Scientist: This site on the OmpA/MotB family protein from Clostridioides difficile combines greasy side chains with charged ones, along a helix and a nearby strand. How does a nanobody cover the hydrophobic surface while accommodating the charges?

The target sequence is MSELKVDSKATLNKVYDMIKMMKNKIVIEGHTDNVPVKSSTHESNWDLSSSRAVSVVRYFVEEKGMDPRLFSATGCGEYQPLVSNETAKGRAENRRVNILITID

The starting nanobody is EVQLQESGGGLVQAGGSLRLSCAASGSIFRINNMGWYRQAPGKQREVVAVISTDGLTLYVDSVKGRFTISRDNAKNTVYLQMNSLKPEDTAVYYCNVQISRPRPRQEWGKGTLVTVSS

Modelled complex:
């Protein structure tokens, strides 16, 4: 499985080390659990998941200097759970960013 | 200086499975990301899967859900489990290590041929 839970800068640095020598297109997908957004600053899990994906792309491009033409960001909302949302552990696992390496 | 030895390639019918193995030097294995690449006739070598020292994995989209990369630190070995094989998976598969020091570089095994017949 290529599902990665990106919960820290340390994890992003590990991913960077894995991808920095590649020339493939890279899609960053944001995902949420099924808990409705309770913030006045975020309107939906669609917005939250998109923001997560964008933050990761910006880290790789702006901080690590990777070629921006390799990246796209996608927010997937709550509707592609990795595991059941019925437990706190499952919800934590669903709050994740996936990194997909594609072939043009 | 770097020793990578692949095994497990062969001929298999479409829908079948194979498991590739790559044994590596212990010092380079434990501290470095490992991976599998493949090269089909007339094509450039392309990434299949990469695994970090602590088990994070990345896959090319075309193999996601069918292939699984894993590592066994006790045996200094990286594996590629290939299920639901298709004719387009036919290629020479290369084991790879991403070495950071003294400078970033990739090192390669000699490759193992996988042929998937229809």
């Amino acid at each position: 499985m290529s599902e990665l839970k990106v919960d820290s800068k340390a994890t992003l640095n590990k991913v960077y080390d894995m991808i920095k020598m590649m020339k493939n297109k890279i899609v960053i997908e944001g995902h949420t659990d099924n808990v409705p957004v309770k913030s006045s600053t975020h309107e939906s899990n669609w917005d939250l998941s998109s923001s997560r994906a964008v933050s990761v792309v910006r880290y790789f491009v702006e901080e690590k200097g990777m070629d921006p033409r390799l990246f796209s960001a996608t927010g997937c909302g709550e509707y592609q759970p990795l595991v059941s949302n019925e437990t706190a552990k499952g919800r934590a696992e669903n709050r994740r960013v996936n990194i997909l390496i594609t072939i043009d | 200086e770097v020793q990578l030895q692949e095994s497990g390639g062969g001929l298999v019918q479409a829908g079948g499975s194979l498991r590739l193995s790559c044994a590596a030097s212990g010092s380079i294995f434990r501290i470095n990301n490992m991976g599998w690449y493949r090269q089909a006739p007339g094509k450039q070598r392309e990434v299949v899967a990469v695994i970090s020292t602590d088990g994070l994995t990345l896959y090319v989209d075309s193999v996601k859900g069918r292939f699984t990369i894993s590592r066994d630190n006790a045996k200094n070995t990286v594996y590629l489990q290939m299920n639901s094989l298709k004719p387009e998976d036919t290629a020479v598969y290369y084991c790879n290590v991403q070495i950071s020091r003294p400078r970033p570089r990739q090192e390669w095994g000699k490759g193992t041929l996988v042929t998937v017949s229809s």

Colleague: Every structure and outcome here is a model's prediction, untested by experiment. Numbering runs sequentially along each chain, without an antibody scheme. Initially, the binder's CDR2 loop gathers V50, S52, L56 and L58 around target M18, while binder D54 forms a salt bridge with target K14. Each variant is compared with the current lead, beginning with this design.

Scientist: What does S to E at position 100 do?

Colleague: Predicted binding is essentially unchanged, so the starting design stays. This CDR3 serine has no steady contact. Glutamate forms a salt bridge with target K20 but also approaches the negative D17, so attraction and repulsion may cancel.

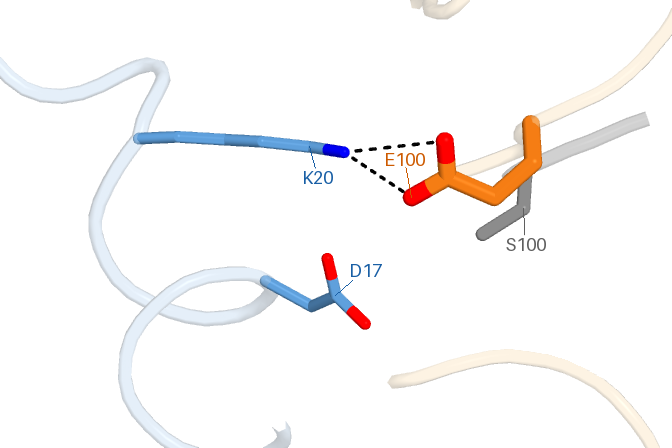
S to E at position 100 near D17 and K20, with the old side chain gray, the new one orange and target residues blue. Each close-up shows one of several predicted models, with close polar atoms joined by dashes; the discussion ignores those that don't recur across predictions.

Scientist: How about S to D at position 52 with D to L at position 54?

Colleague: The pair is predicted to weaken binding greatly, and no reliable complex emerges. It puts a charge where serine meets target M18 and removes the acid that pairs with target K14. Either could be responsible.

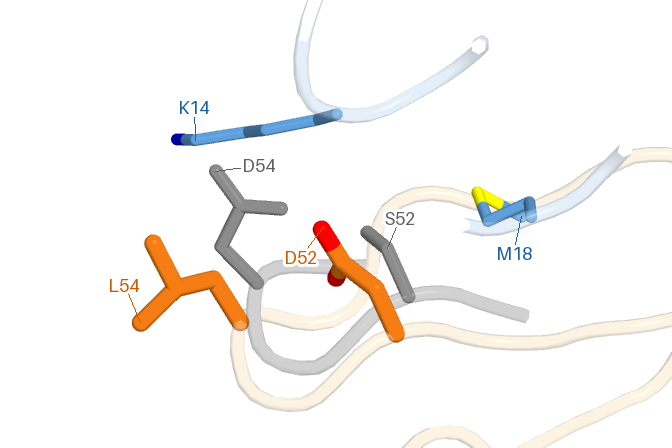
S to D at position 52 and D to L at position 54, with target K14 and M18.

Scientist: And Y to P at position 59?

Colleague: Predicted binding is stronger, and this becomes the current lead. The CDR2 tyrosine rests against target S2, whereas proline lies against the strand at I99 and L100 and forms a backbone hydrogen bond with I101. Binder L58, V60 and D61 gain contacts with target V15, I101 and L100 respectively, though binder Q98 loses its packing against M18. Proline's constrained backbone may hold this segment in a shape that suits the strand.

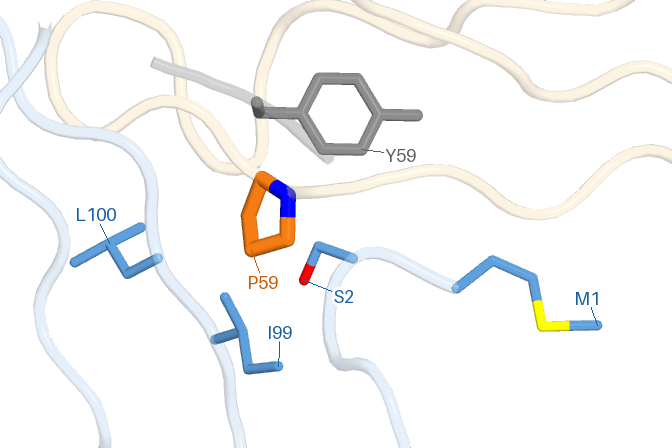
Y to P at position 59, with target M1, S2, I99 and L100.

Scientist: What happens with L to V at position 56?

Colleague: That is inferior by the score. Leucine reaches target L4 and M18, but valine keeps only L4. Being one carbon shorter, it probably cannot span the gap.

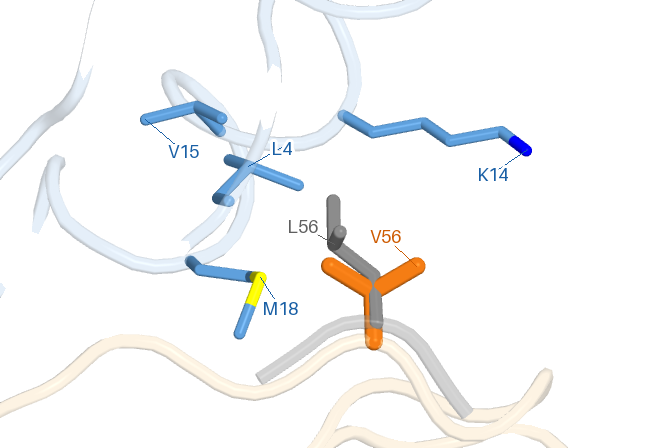
L to V at position 56, with target L4, K14, V15 and M18.

Scientist: What about I to P at position 51?

Colleague: Predicted binding is far weaker, with no dependable placement of the binder. This CDR2 isoleucine only grazes target M18, so direct contacts explain little. Proline lacks a backbone NH and may distort the stretch that presents binder V50 and S52.

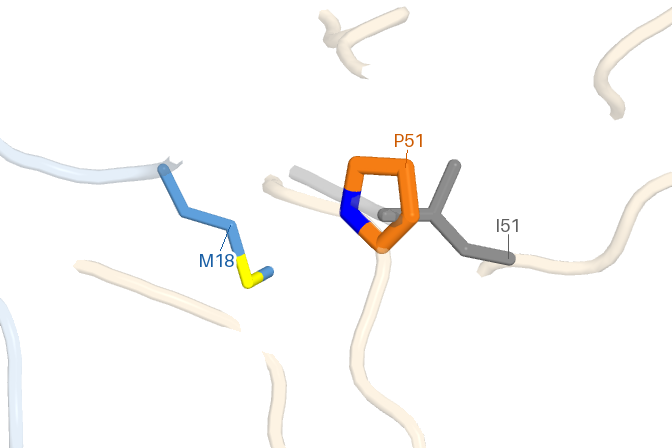
I to P at position 51, laid onto the earlier design's pose, with target M18.

Scientist: And V to W at position 50?

Colleague: It is much inferior by the score, and the binding arrangement becomes uncertain. Valine nestles against target M18 and M22. Tryptophan is also hydrophobic, but its double ring is probably too large for that space.

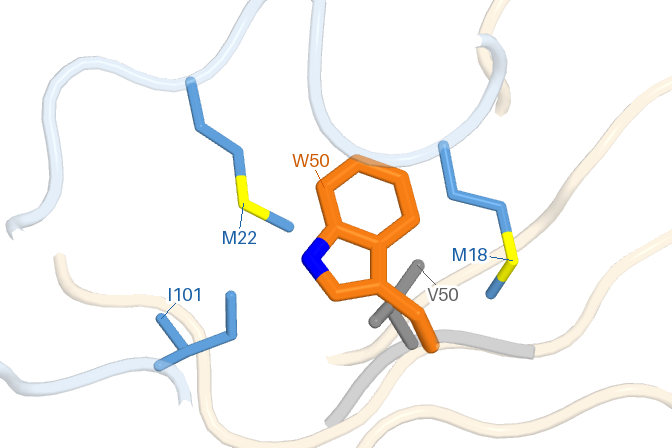
V to W at position 50, with target M18, M22 and I101.

Scientist: How does P to K at position 59 fare?

Colleague: The mutation is predicted to weaken binding sharply. Lysine merely brushes target S2 and I101, giving up proline's packing and backbone hydrogen bond. Binder L58 loses target V15, and D61 loses L100 and a hydrogen bond to I103. New contacts from binder N33 to target D17 and binder V47 to M22 apparently cannot make up for the looser hold on the strand.

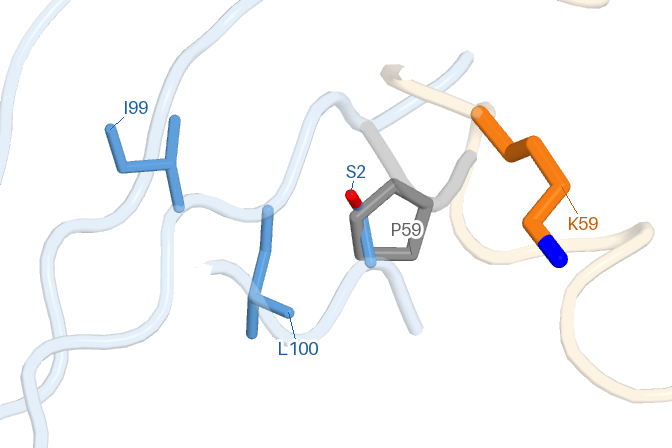
P to K at position 59, with target S2, I99 and L100.

Scientist: What about L to K at position 58?

Colleague: Predicted binding is much weaker, and the model cannot settle on a complex. This CDR2 leucine sits among target L4, V15, M18, I99 and I101, linking helix and strand. Lysine would probably have to bury its charge there without a partner.

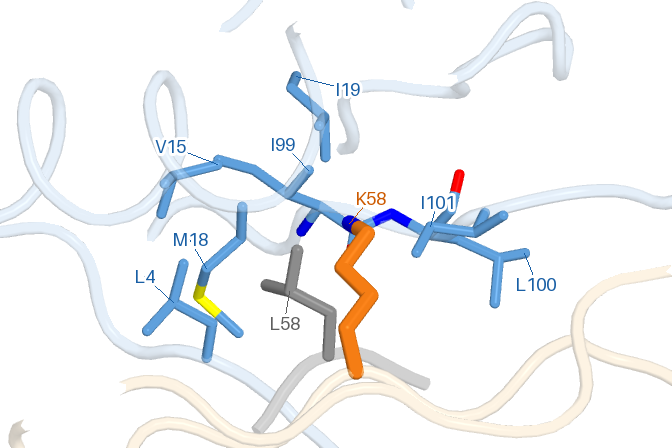
L to K at position 58, laid onto the earlier design's pose, with target V15, M18, I99, I101 and their neighbors.

Scientist: Suppose we combine I to V at position 28 with Q to L at position 106?

Colleague: This variant is superior by the score, and both mutations enter the current lead. In CDR3, glutamine only skims target M21, while leucine settles against it, a natural match for methionine. Binder Q98 also regains its packing with target M18. Position 28, in CDR1, has no steady contact before or after. The contacts point toward the leucine, but neither mutation is tried alone.

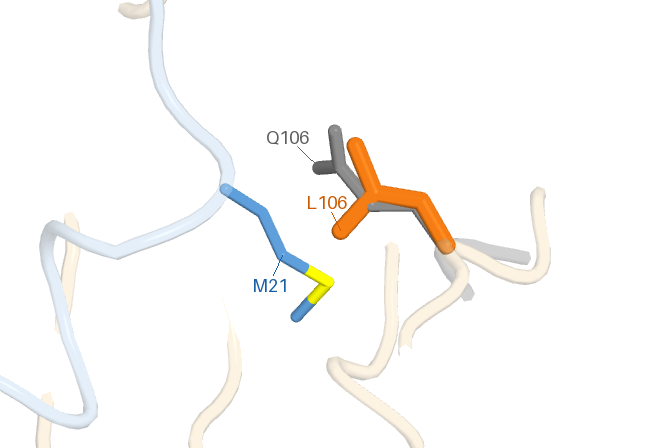
Q to L at position 106, with target M21.

Scientist: And L to D at position 56 with L to I at position 58?

Colleague: Together they are predicted to weaken binding. Aspartate keeps target L4 and gains a salt bridge with K14, but loses M18. Isoleucine retains V15, M18, I99 and I101 while losing L4. Elsewhere, binder S52 gains contact with target K14, and binder D61 loses its hydrogen bond to I103. An exposed salt bridge may be poor compensation for hydrophobic packing, though the two mutations cannot be separated.

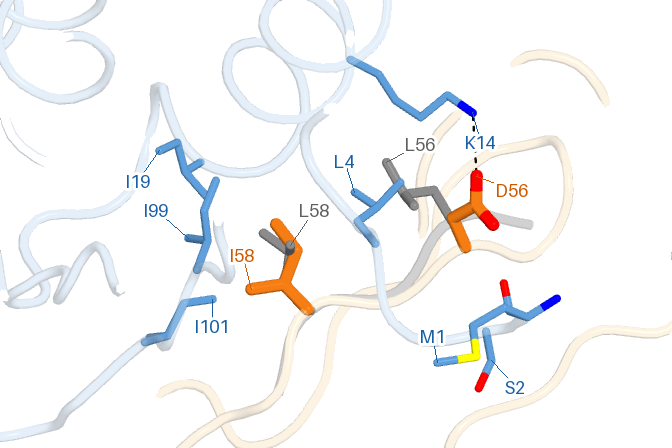
L to D at position 56 and L to I at position 58, with target L4, K14, I99, I101 and their neighbors.

Scientist: What do S to T at position 52 and P to Y at position 59 give?

Colleague: Much weaker predicted binding, without a trustworthy structure of the complex. Threonine adds a methyl group where serine meets target M18, and tyrosine replaces the proline that engages target L100 and I101. Crowding, a poorer strand fit, or both could be involved.

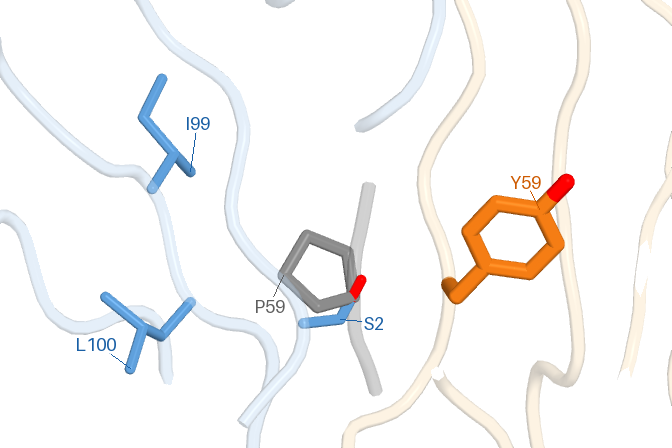
P to Y at position 59, with target S2, I99 and L100.

Scientist: How does L to V at position 56 behave in the current lead?

Colleague: Predicted binding is weaker here too. Leucine's packing with target L4 and M18 gives way to glancing contacts with L4, K14 and M18, again suggesting that valine lacks the reach.

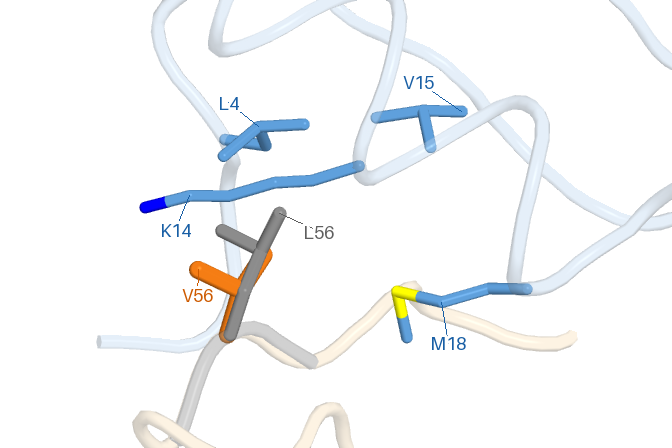
L to V at position 56, with target L4, K14, V15 and M18.

Scientist: And P to T at position 59?

Colleague: By the score, it is far inferior. Threonine hydrogen-bonds to target S2 in place of proline's contacts with L100 and I101, and binder K64 picks up target M1 and S2. Meanwhile binder L58 loses target V15, and D61 loses L100 and T102. The segment seems to trade the strand for the target's N-terminus, apparently a poorer anchor.

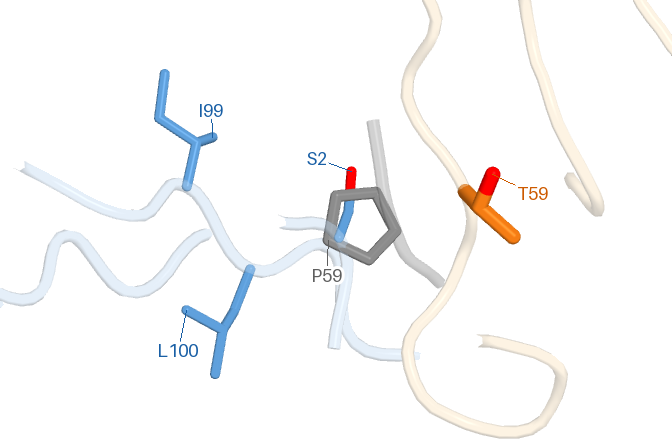
P to T at position 59, with target S2, I99 and L100.

Scientist: What about P to Y at position 59 on its own?

Colleague: Restoring tyrosine is predicted to weaken binding substantially. It makes only a faint contact with target I101, without proline's hydrogen bond or L100 packing. Binder L58 loses target L4 and V15, and V60 loses I101. This mutation alone therefore suffices for a large loss, which leaves the role of T52 in the earlier pair open.

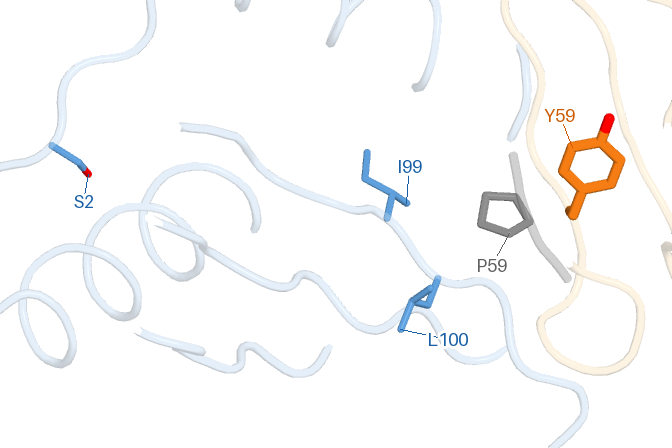
P to Y at position 59, with target S2, I99 and L100.

Scientist: What does S to E at position 100 do in the current lead?

Colleague: This time it is predicted to strengthen binding, and it is carried forward. Serine hardly reaches target K20, while glutamate forms a salt bridge with it, now without the close approach to D17. Binder Q98 shifts its hydrogen bond from the backbone of target M18 to that of D17 and loses its M18 packing. Escaping the like charge may explain why a previously neutral mutation now helps.

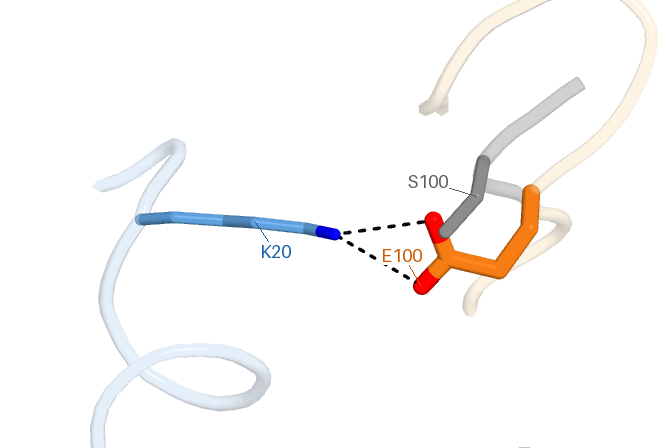
S to E at position 100, with target K20.

Scientist: How about V to S at position 50?

Colleague: Predicted binding is far weaker. Valine fits against target M18 and M22, whereas serine scarcely meets either. Binder N33 gains contact with M18 and a hydrogen bond to the backbone of target D17, evidently too little in return. Taken with tryptophan, this suggests the spot needs a hydrophobic side chain of modest size.

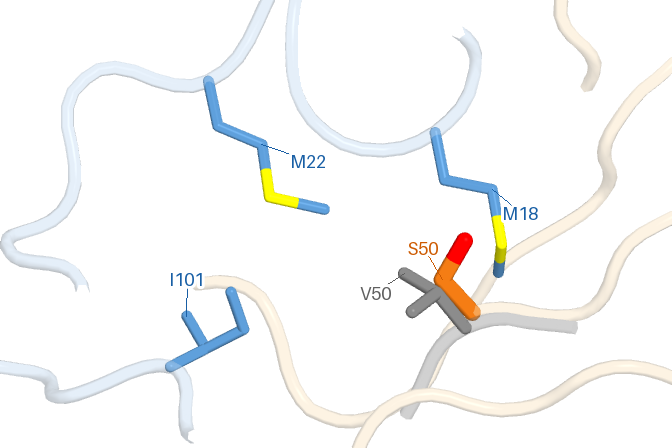
V to S at position 50, with target M18, M22 and I101.

Scientist: And N to W at position 33 with L to Y at position 56?

Colleague: That combination is greatly inferior by the score and yields no convincing complex. The CDR1 asparagine lightly touches target D17 and M18, and the leucine now lies against K14 and M18. Either aromatic ring might crowd the helix.

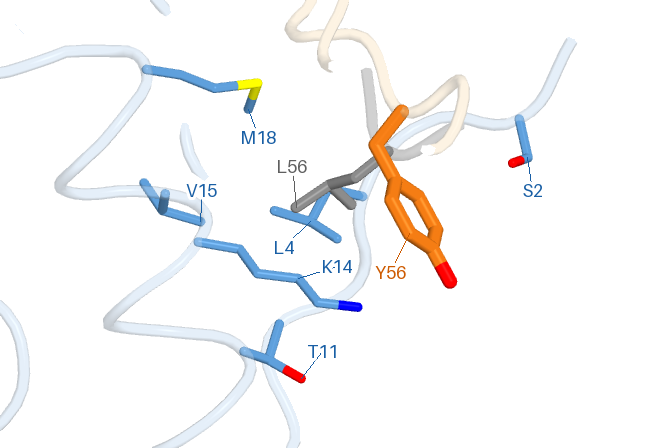
L to Y at position 56, with target L4, K14, V15, M18 and their neighbors.

Scientist: What about N to D at position 33 with S to T at position 52?

Colleague: These are predicted to weaken binding severely, leaving the binder's placement unresolved. Aspartate could repel target D17, which the asparagine brushes, and threonine could crowd target M18, where the serine sits. Their separate effects are unknown.

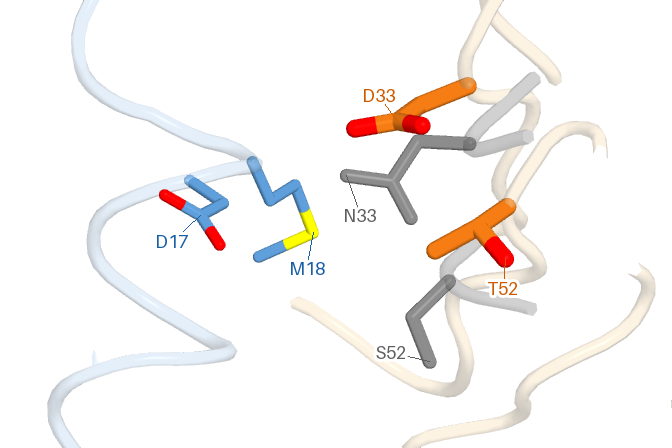
N to D at position 33 and S to T at position 52, with target D17 and M18.

Scientist: And S to G at position 52 with L to N at position 58?

Colleague: Predicted binding is much weaker, again with no reliable arrangement. Glycine removes the side chain that meets target M18, and asparagine brings a polar amide to leucine's place among target V15, M18, I99 and I101. That would echo the lysine result at 58, although glycine may contribute too.

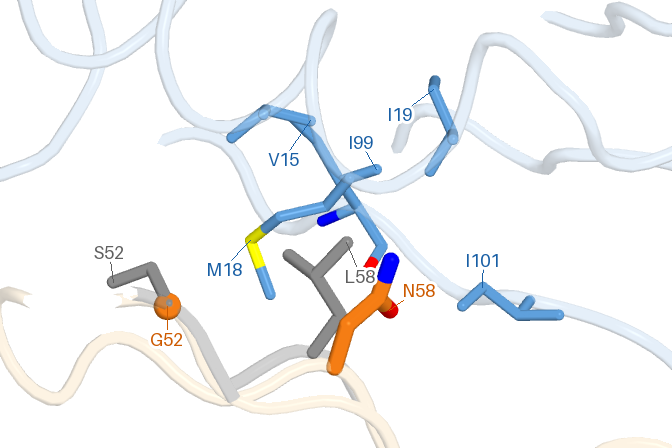
S to G at position 52 and L to N at position 58, laid onto the earlier design's pose, with target V15, M18, I19, I99 and I101.

Scientist: Which design comes out best overall?

Colleague: The one carrying I to V at position 28, Y to P at position 59, S to E at position 100 and Q to L at position 106. Its predicted binding is far stronger than the starting design's, and its interface is modelled with confidence.

Its sequence is EVQLQESGGGLVQAGGSLRLSCAASGSVFRINNMGWYRQAPGKQREVVAVISTDGLTLPVDSVKGRFTISRDNAKNTVYLQMNSLKPEDTAVYYCNVQIERPRPRLEWGKGTLVTVSS

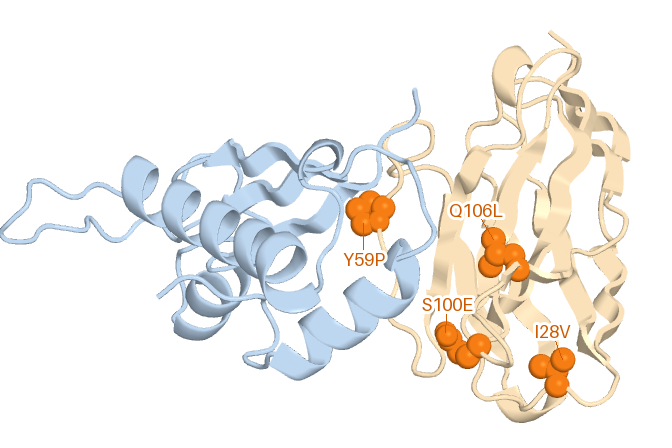
The whole final complex, with the target pale blue, the binder pale orange and side chains that differ from the start as orange spheres.

Scientist: So what does this target want from a binder?

Colleague: The predictions favor a snug hydrophobic center around target M18: compact valine at binder position 50, leucine's reach at 56, and leucine at 58 joining the helix to the strand. They favor proline at 59, which, with framework V60 and D61, follows target I99 through I103 using packing and backbone hydrogen bonds. At the edges, binder L106 covers target M21, while the acids D54 and E100 pair with target K14 and K20. Small S52 is worth keeping, although it is only ever changed alongside another position, as is D54.

The predictions argue against much bulkier or polar residues at 50, shortening 56, charge at 58, proline at 51, and lysine, threonine or tyrosine at 59. They also suggest keeping acids clear of target D17, and not giving up central packing or strand contact for an extra polar interaction.